The target was a MerR family transcriptional regulator from Bacillota, possibly just one domain of it: MVTISEIAEKLGITTPTLRYYEKLGIIKNIERSTNGIRNYSEKDVNWLQFLLRLKKMKMPLAQIIRYAELRYQGDKTIGERRRILFLQKEHLLSQISELRDSLDYLEQKIQIYNAMEDSQPAHGAELSISKE

The starting design was an 81-residue minibinder: SYLEGYEDMLETLGIRAEAAEKAGDEEKARKYREGAERIRRRAEELAREMGFESVEEASADPEFQERLADYMDREYDAVQQ

Structure prediction before any mutation:
Amino acid sequence: MVTISEIAEKLGITTPTLRYYEKLGIIKNIERSTNGIRNYSEKDVNWLQFLLRLKKMKMPLAQIIRYAELRYQGDKTIGERRRILFLQKEHLLSQISELRDSLDYLEQKIQIYNAMEDSQPAHGAELSISKE
Amino acid sequence: SYLEGYEDMLETLGIRAEAAEKAGDEEKARKYREGAERIRRRAEELAREMGFESVEEASADPEFQERLADYMDREYDAVQQ
Repeated sequence: MVTISEIAEKLGITTPTLRYYEKLGIIKNIERSTNGIRNYSEKDVNWLQFLLRLKKMKMPLAQIIRYAELRYQGDKTIGERRRILFLQKEHLLSQISELRDSLDYLEQKIQIYNAMEDSQPAHGAELSISKE
Repeated sequence: SYLEGYEDMLETLGIRAEAAEKAGDEEKARKYREGAERIRRRAEELAREMGFESVEEASADPEFQERLADYMDREYDAVQQ
């Protein structure tokens, strides 16, 4: 069990952010000590870590909220939760494809400049990709 | 960011307002939208009361963070009424 300050430090977020997520229902059933201090379980920490990874992946907040709602309904929602993660996977694959295309373009440009340096001081070839 | 949770709260209230509107519950949609506006306005007022020029400037201050969080907690309960 860890305090709100300890988990905020561990996760790199603010304590008010954790309070907001609890109020919004994104994390639920946080235990309180006799002094009213929030105590987070290992399961709570693992859930928050997973949730923050979804945010880092740029999963839309609406889908994160829906995933959280389904999670607290238990194992009967595993199919729908899997479907949400599958859609995020497809999005990530699309982003990887776009990055690969950009990298391929840069590699082409670099090879053009390599060829130009090998040909110096000869006149450089005019190529379809600009010398930018 | 110091404002990430605040911004997520406002965004969530907007999402829920839109969902209520699509479900035909215009009163609930209005409650969510008005609650979000009251929270935004209170954050701006609180920043000014504490001597900051903006919510962004105030956001790193722990007292501002705690007071805004306390207000948002009460406001969210009111929206759910």

The site was a mostly helical surface, where the target's Y20, Y21, L24, L61, A62 and I65 offered aromatic and nonpolar side chains, and its R19, K23 and K55 offered positive charge. The binder met it with helices 1 and 4. Every structure and binding effect here came from computer prediction, and none was measured. Each trial made swaps in the binder and was compared with the baseline, the best design up to then.

Trial 1 combined E11R and D77N, and predicted affinity decreased sharply. E11, on helix 1, had rested against the target's L61, while D77, on helix 4, had formed a salt bridge with its K23. The variant could not be placed reliably. Both swaps removed negative charge near a positive site, a plausible cause, though neither was tested alone.

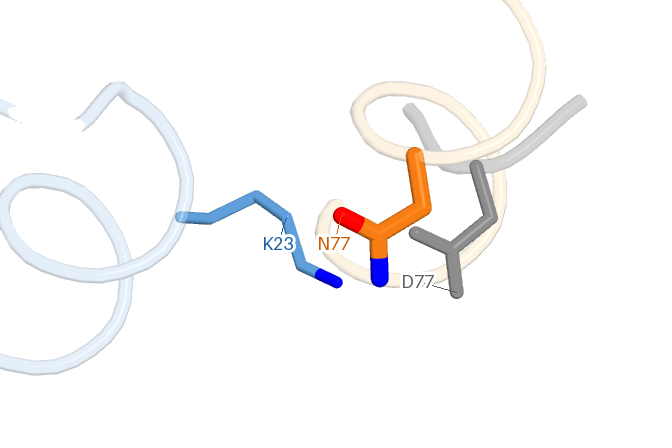
D77N near the target's K23, with the variant laid onto the earlier pose, the old side chain gray, the new one orange and target residues blue. Throughout, dashed lines are the polar contacts of just the one model drawn; some don't hold up in repeat predictions, and the text doesn't count them.

With D8W and I15W in trial 2, the modelled interaction got much weaker. On helix 1, D8 had hydrogen-bonded to the target's Y21, paired with its K55 and touched its L61, and I15 had lain against its A62. No dependable binding arrangement emerged. Tryptophan could not replace the salt bridge, and either bulky ring may have crowded the interface.

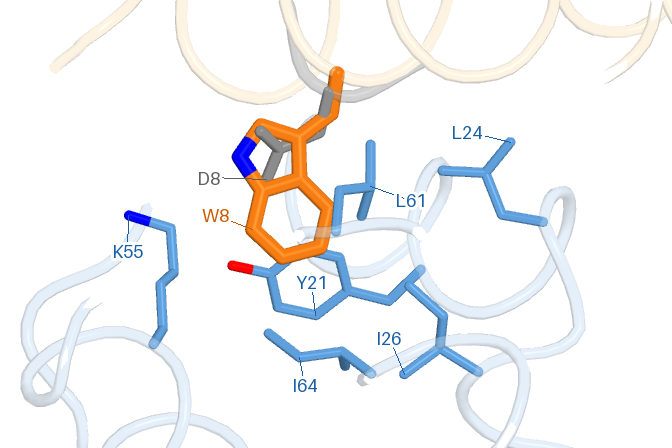
D8W among the target's Y21, L24, K55 and L61.

Trial 3 made E11F alone, and predicted affinity fell steeply. A phenyl ring might have seemed a natural partner for the target's L61, but the contact gave way to an uncertain placement of the whole binder. Perhaps the ring was too bulky, or the glutamate's charge mattered.

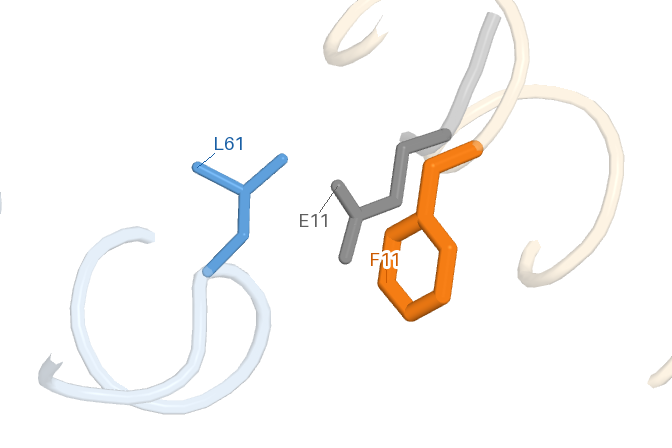
E11F beside the target's L61.

In trial 4, I15P and M72E left the modelled interaction far weaker. I15 had contacted the target's A62, and M72, on helix 4, its Y20; afterwards the prediction settled on no trustworthy complex. Proline tends to disrupt a helix and glutamate is a poor partner for an aromatic face, so either could have been responsible.

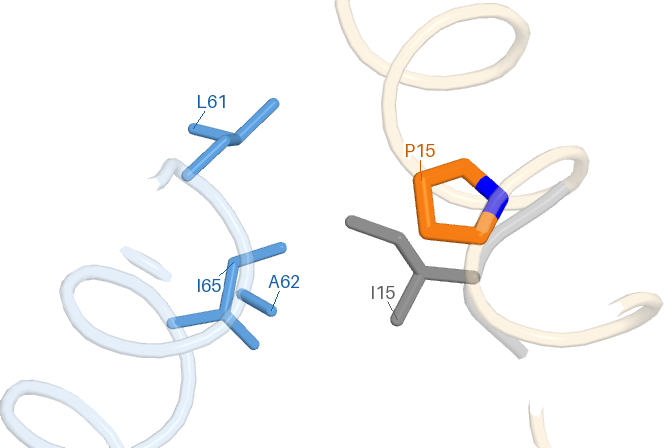
I15P, laid onto the earlier pose, near the target's L61, A62 and I65.

Trial 5 made M9F, and predicted affinity increased greatly. The methionine on helix 1 had touched the target's Y20, K23 and L24, whereas phenylalanine concentrated on Y20 and L24. The binder's Y2 also gained packing against the target's P16 and Y20 and a hydrogen bond to Y20, although D8 stopped packing against the target's Y21. A rigid, nonpolar ring probably fitted this patch better and helped seat the start of the helix. This design became the baseline.

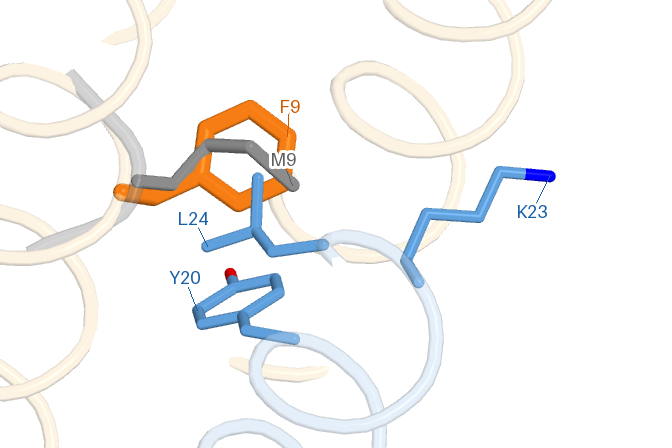
M9F with the target's Y20, K23 and L24.

D70E, in trial 6, left predicted affinity essentially unchanged. This helix 4 position had paired with the target's R19 in the starting design, but in this comparison neither acid held a lasting contact. The extra length apparently offered nothing, and D70 stayed.

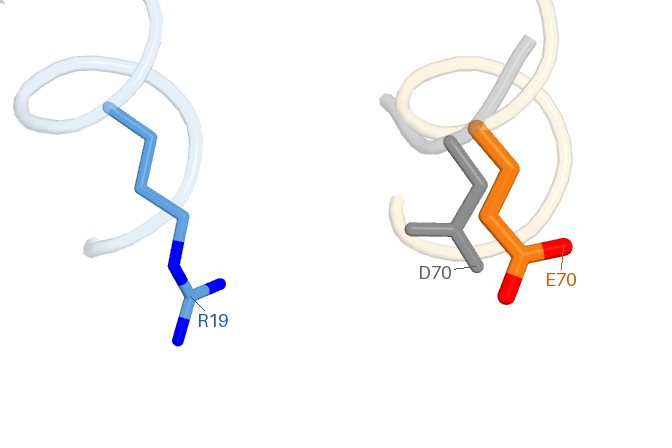
D70E near the target's R19.

Trial 7 tried M72R, and the modelled interaction weakened greatly. Arginine kept methionine's packing against the target's Y20 and even added a hydrogen bond to it, while F9 gained contact with the target's K23. Elsewhere on helix 4, however, A69 lost the target's Y20, Y76 lost its L24, and D73 lost the salt bridge to its K23. The long, charged side chain seemed to unsettle the helix's fit.

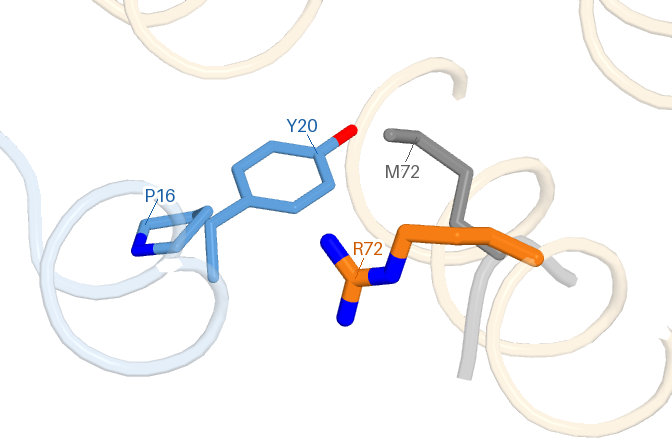
M72R beside the target's P16 and Y20.

Predicted affinity dropped heavily with I15R in trial 8. Isoleucine had been nestled against the target's L61 and A62, and with arginine the binder's position became uncertain. Together with the tryptophan and proline variants, this suggested a need for a moderately sized, nonpolar residue compatible with a helix.

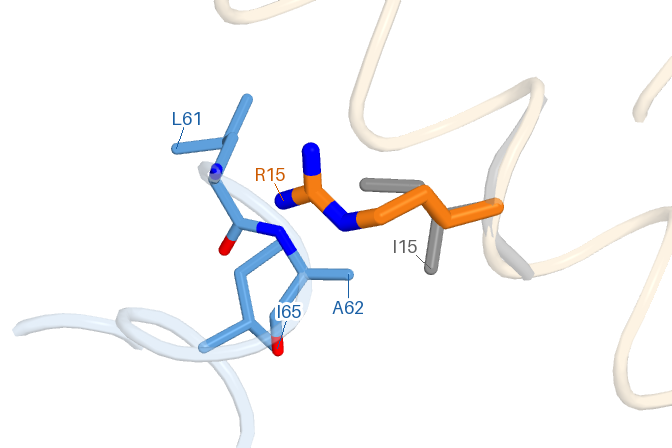
I15R, laid onto the earlier pose, near the target's L61, A62 and I65.

Trial 9 made F9T, and the modelled interaction became much weaker. Threonine only grazed the target's Y20 and L24, which the ring had covered, and I15 lost the target's L61. New contacts from A69 to the target's P16 and from D73 to its R19 did not compensate. The small, polar side chain probably left the patch underfilled.

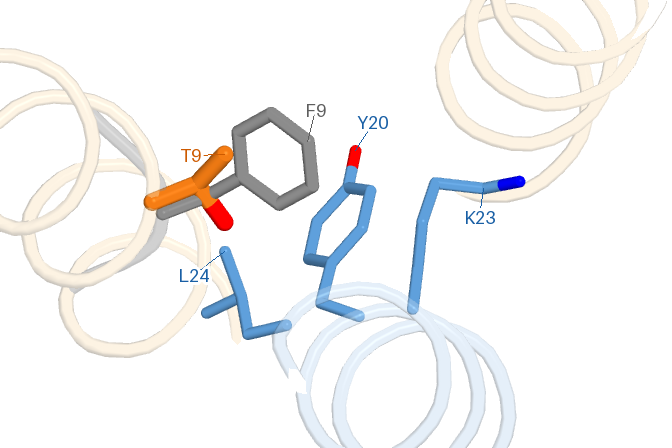
F9T with the target's Y20, K23 and L24.

Trial 10 paired F9Y with E11L, for a large decrease in predicted affinity. Tyrosine still lay against the target's Y20 and L24, and leucine against its L61. Helix 4 gained contacts with the target's P16, R19 and K23 backbone, but the binder's Y2 lost its hold on P16 and Y20. The added hydroxyl or the missing charge may have shifted the binder; the trial could not separate them.

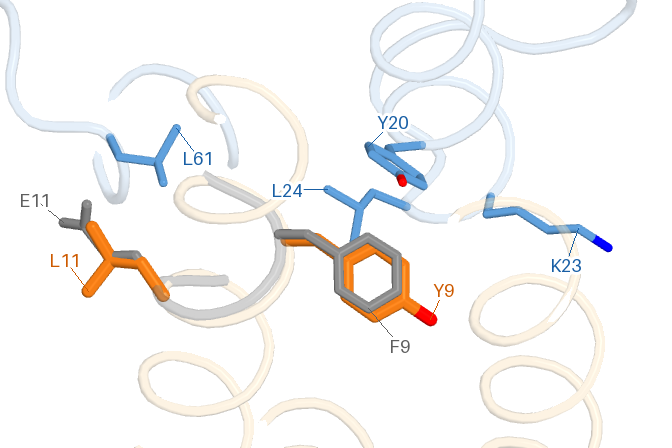
F9Y and E11L with the target's Y20, K23, L24 and L61.

With T12V and D73E in trial 11, the modelled interaction got stronger. On helix 1, valine kept threonine's contacts with the target's L24 and I65 and added its L61, as might be expected when a methyl replaces a hydroxyl among nonpolar neighbours. On helix 4, the longer glutamate still touched the target's K23 but moved its salt bridge from there to R19. Either swap could have helped, and both joined M9F in the baseline.

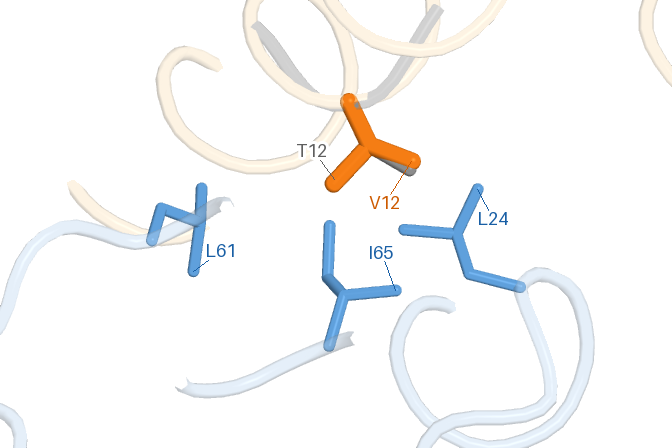
T12V among the target's L24, L61 and I65.

Trial 12 made Y6L, and predicted affinity decreased. Both residues only brushed the target's Y20 from helix 1, so the contacts did not explain the loss.

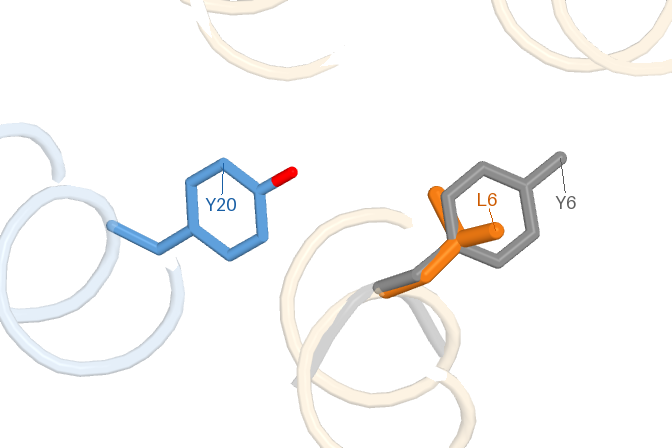
Y6L near the target's Y20.

Y2F and E66D, in trial 13, made the modelled interaction far weaker. At the start of helix 1, phenylalanine preserved the packing against the target's P16 and Y20 but lacked the hydroxyl that had bonded to Y20. On helix 4, the shorter aspartate lost the salt bridge to the target's R19. Each conservative swap removed a polar link, and their shares of the loss remained unknown.

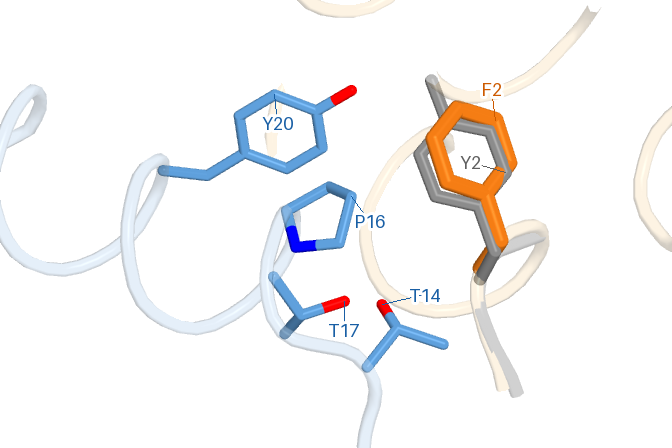
Y2F with the target's T14, P16, T17 and Y20.

Trial 14 combined Y6L with A78E, and predicted affinity went down. Position 6 again stayed at the fringe of the target's Y20, while position 78, on helix 4, had no persistent target contact before or after. The result resembled Y6L alone, with no sign of rescue by the added acid.

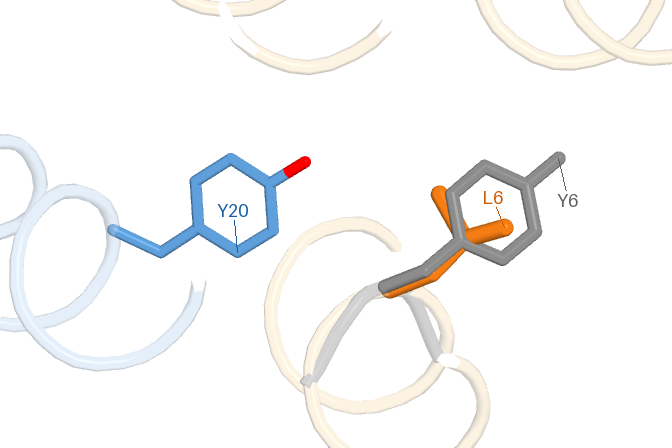
Y6L, from the double swap, near the target's Y20.

In trial 15, G5N weakened the modelled interaction considerably. Glycine on helix 1 had scarcely met the target's T17 and Y20; asparagine pressed against both and hydrogen-bonded to T17, and A69 gained the target's P16. Yet D8 lost its hydrogen bond to the target's Y21, and I15 lost its contact with the target's L61. Glycine's small size probably let the helix sit close.

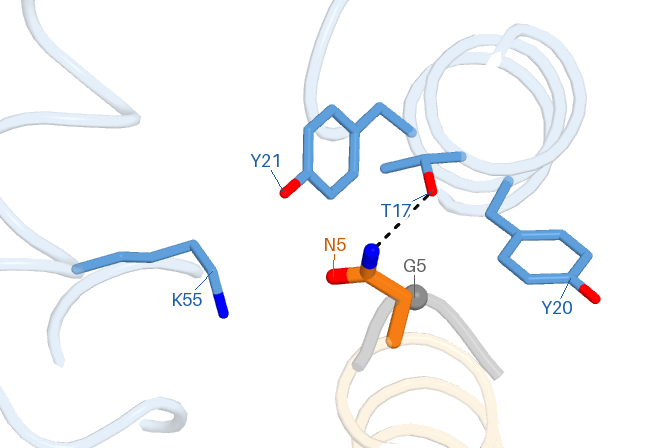
G5N among the target's T17, Y20, Y21 and K55.

Trial 16 made S1E, and predicted affinity held about level. Serine, in the loop at the binder's tip, had skimmed the target's T14 and T17, and glutamate added only a glancing contact with its G12. The position seemed to contribute little, and the swap was not kept.

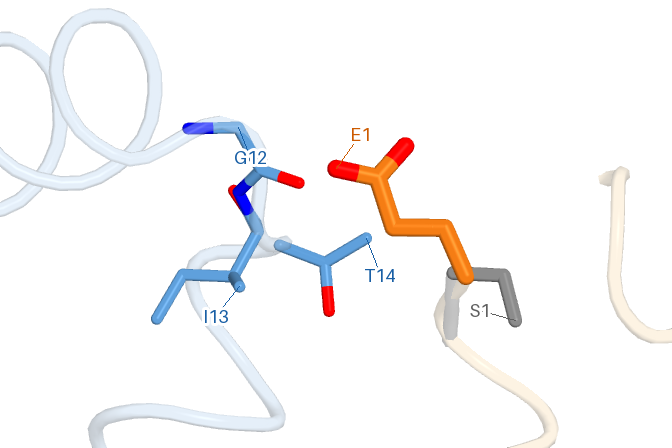
S1E near the target's G12, I13 and T14.

D8E, in trial 17, gave a weaker modelled interaction. Glutamate retained the hydrogen bond to the target's Y21, the salt bridge to its K55 and the packing against its L61. The contacts therefore gave no explanation, though the longer chain may have been harder to hold in place.

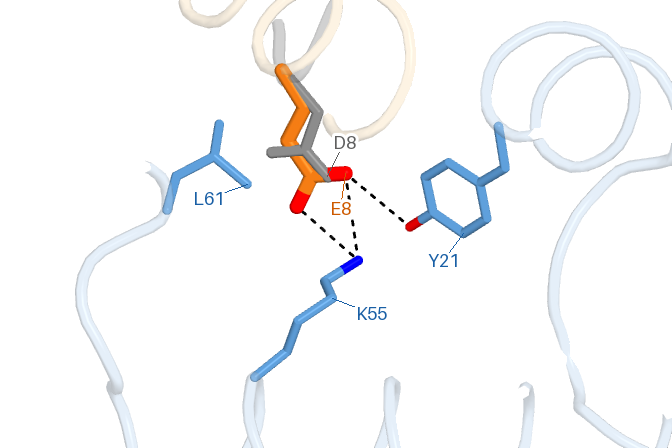
D8E with the target's Y21, K55 and L61.

The best design overall came from trial 11 and carried M9F, T12V and D73E, with a confidently modelled interface and much higher predicted affinity than the start: SYLEGYEDFLEVLGIRAEAAEKAGDEEKARKYREGAERIRRRAEELAREMGFESVEEASADPEFQERLADYMEREYDAVQQ

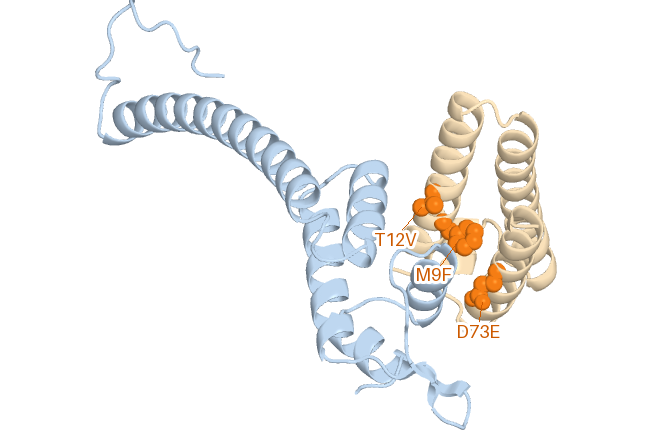
The whole final complex, with the target pale blue, the binder pale orange and the side chains that differ from the start as orange spheres.

For this target, the predictions favored a closely fitted nonpolar centre on the binder: F9 against the target's Y20 and L24, V12 and I15 along its L24, L61, A62 and I65 patch, and M72 against its Y20. They favored keeping glycine at position 5, tyrosine at 6, and the Y2 whose hydroxyl reached the target's Y20.

Around that centre, they favored acids of suitable length. The binder's D8 served the target's Y21 and K55, with E4 also pairing with K55; E66, D70 and E73 met the target's R19, and D77 its K23. The evidence for positions 2, 12, 66, 73 and 77 came only from paired swaps, and E4 was never varied. The predictions argued against arginine at 15 or 72, a small polar residue at 9, asparagine at 5, a longer acid at 8 and replacing E11, and against any new contact that came at the expense of the existing fit.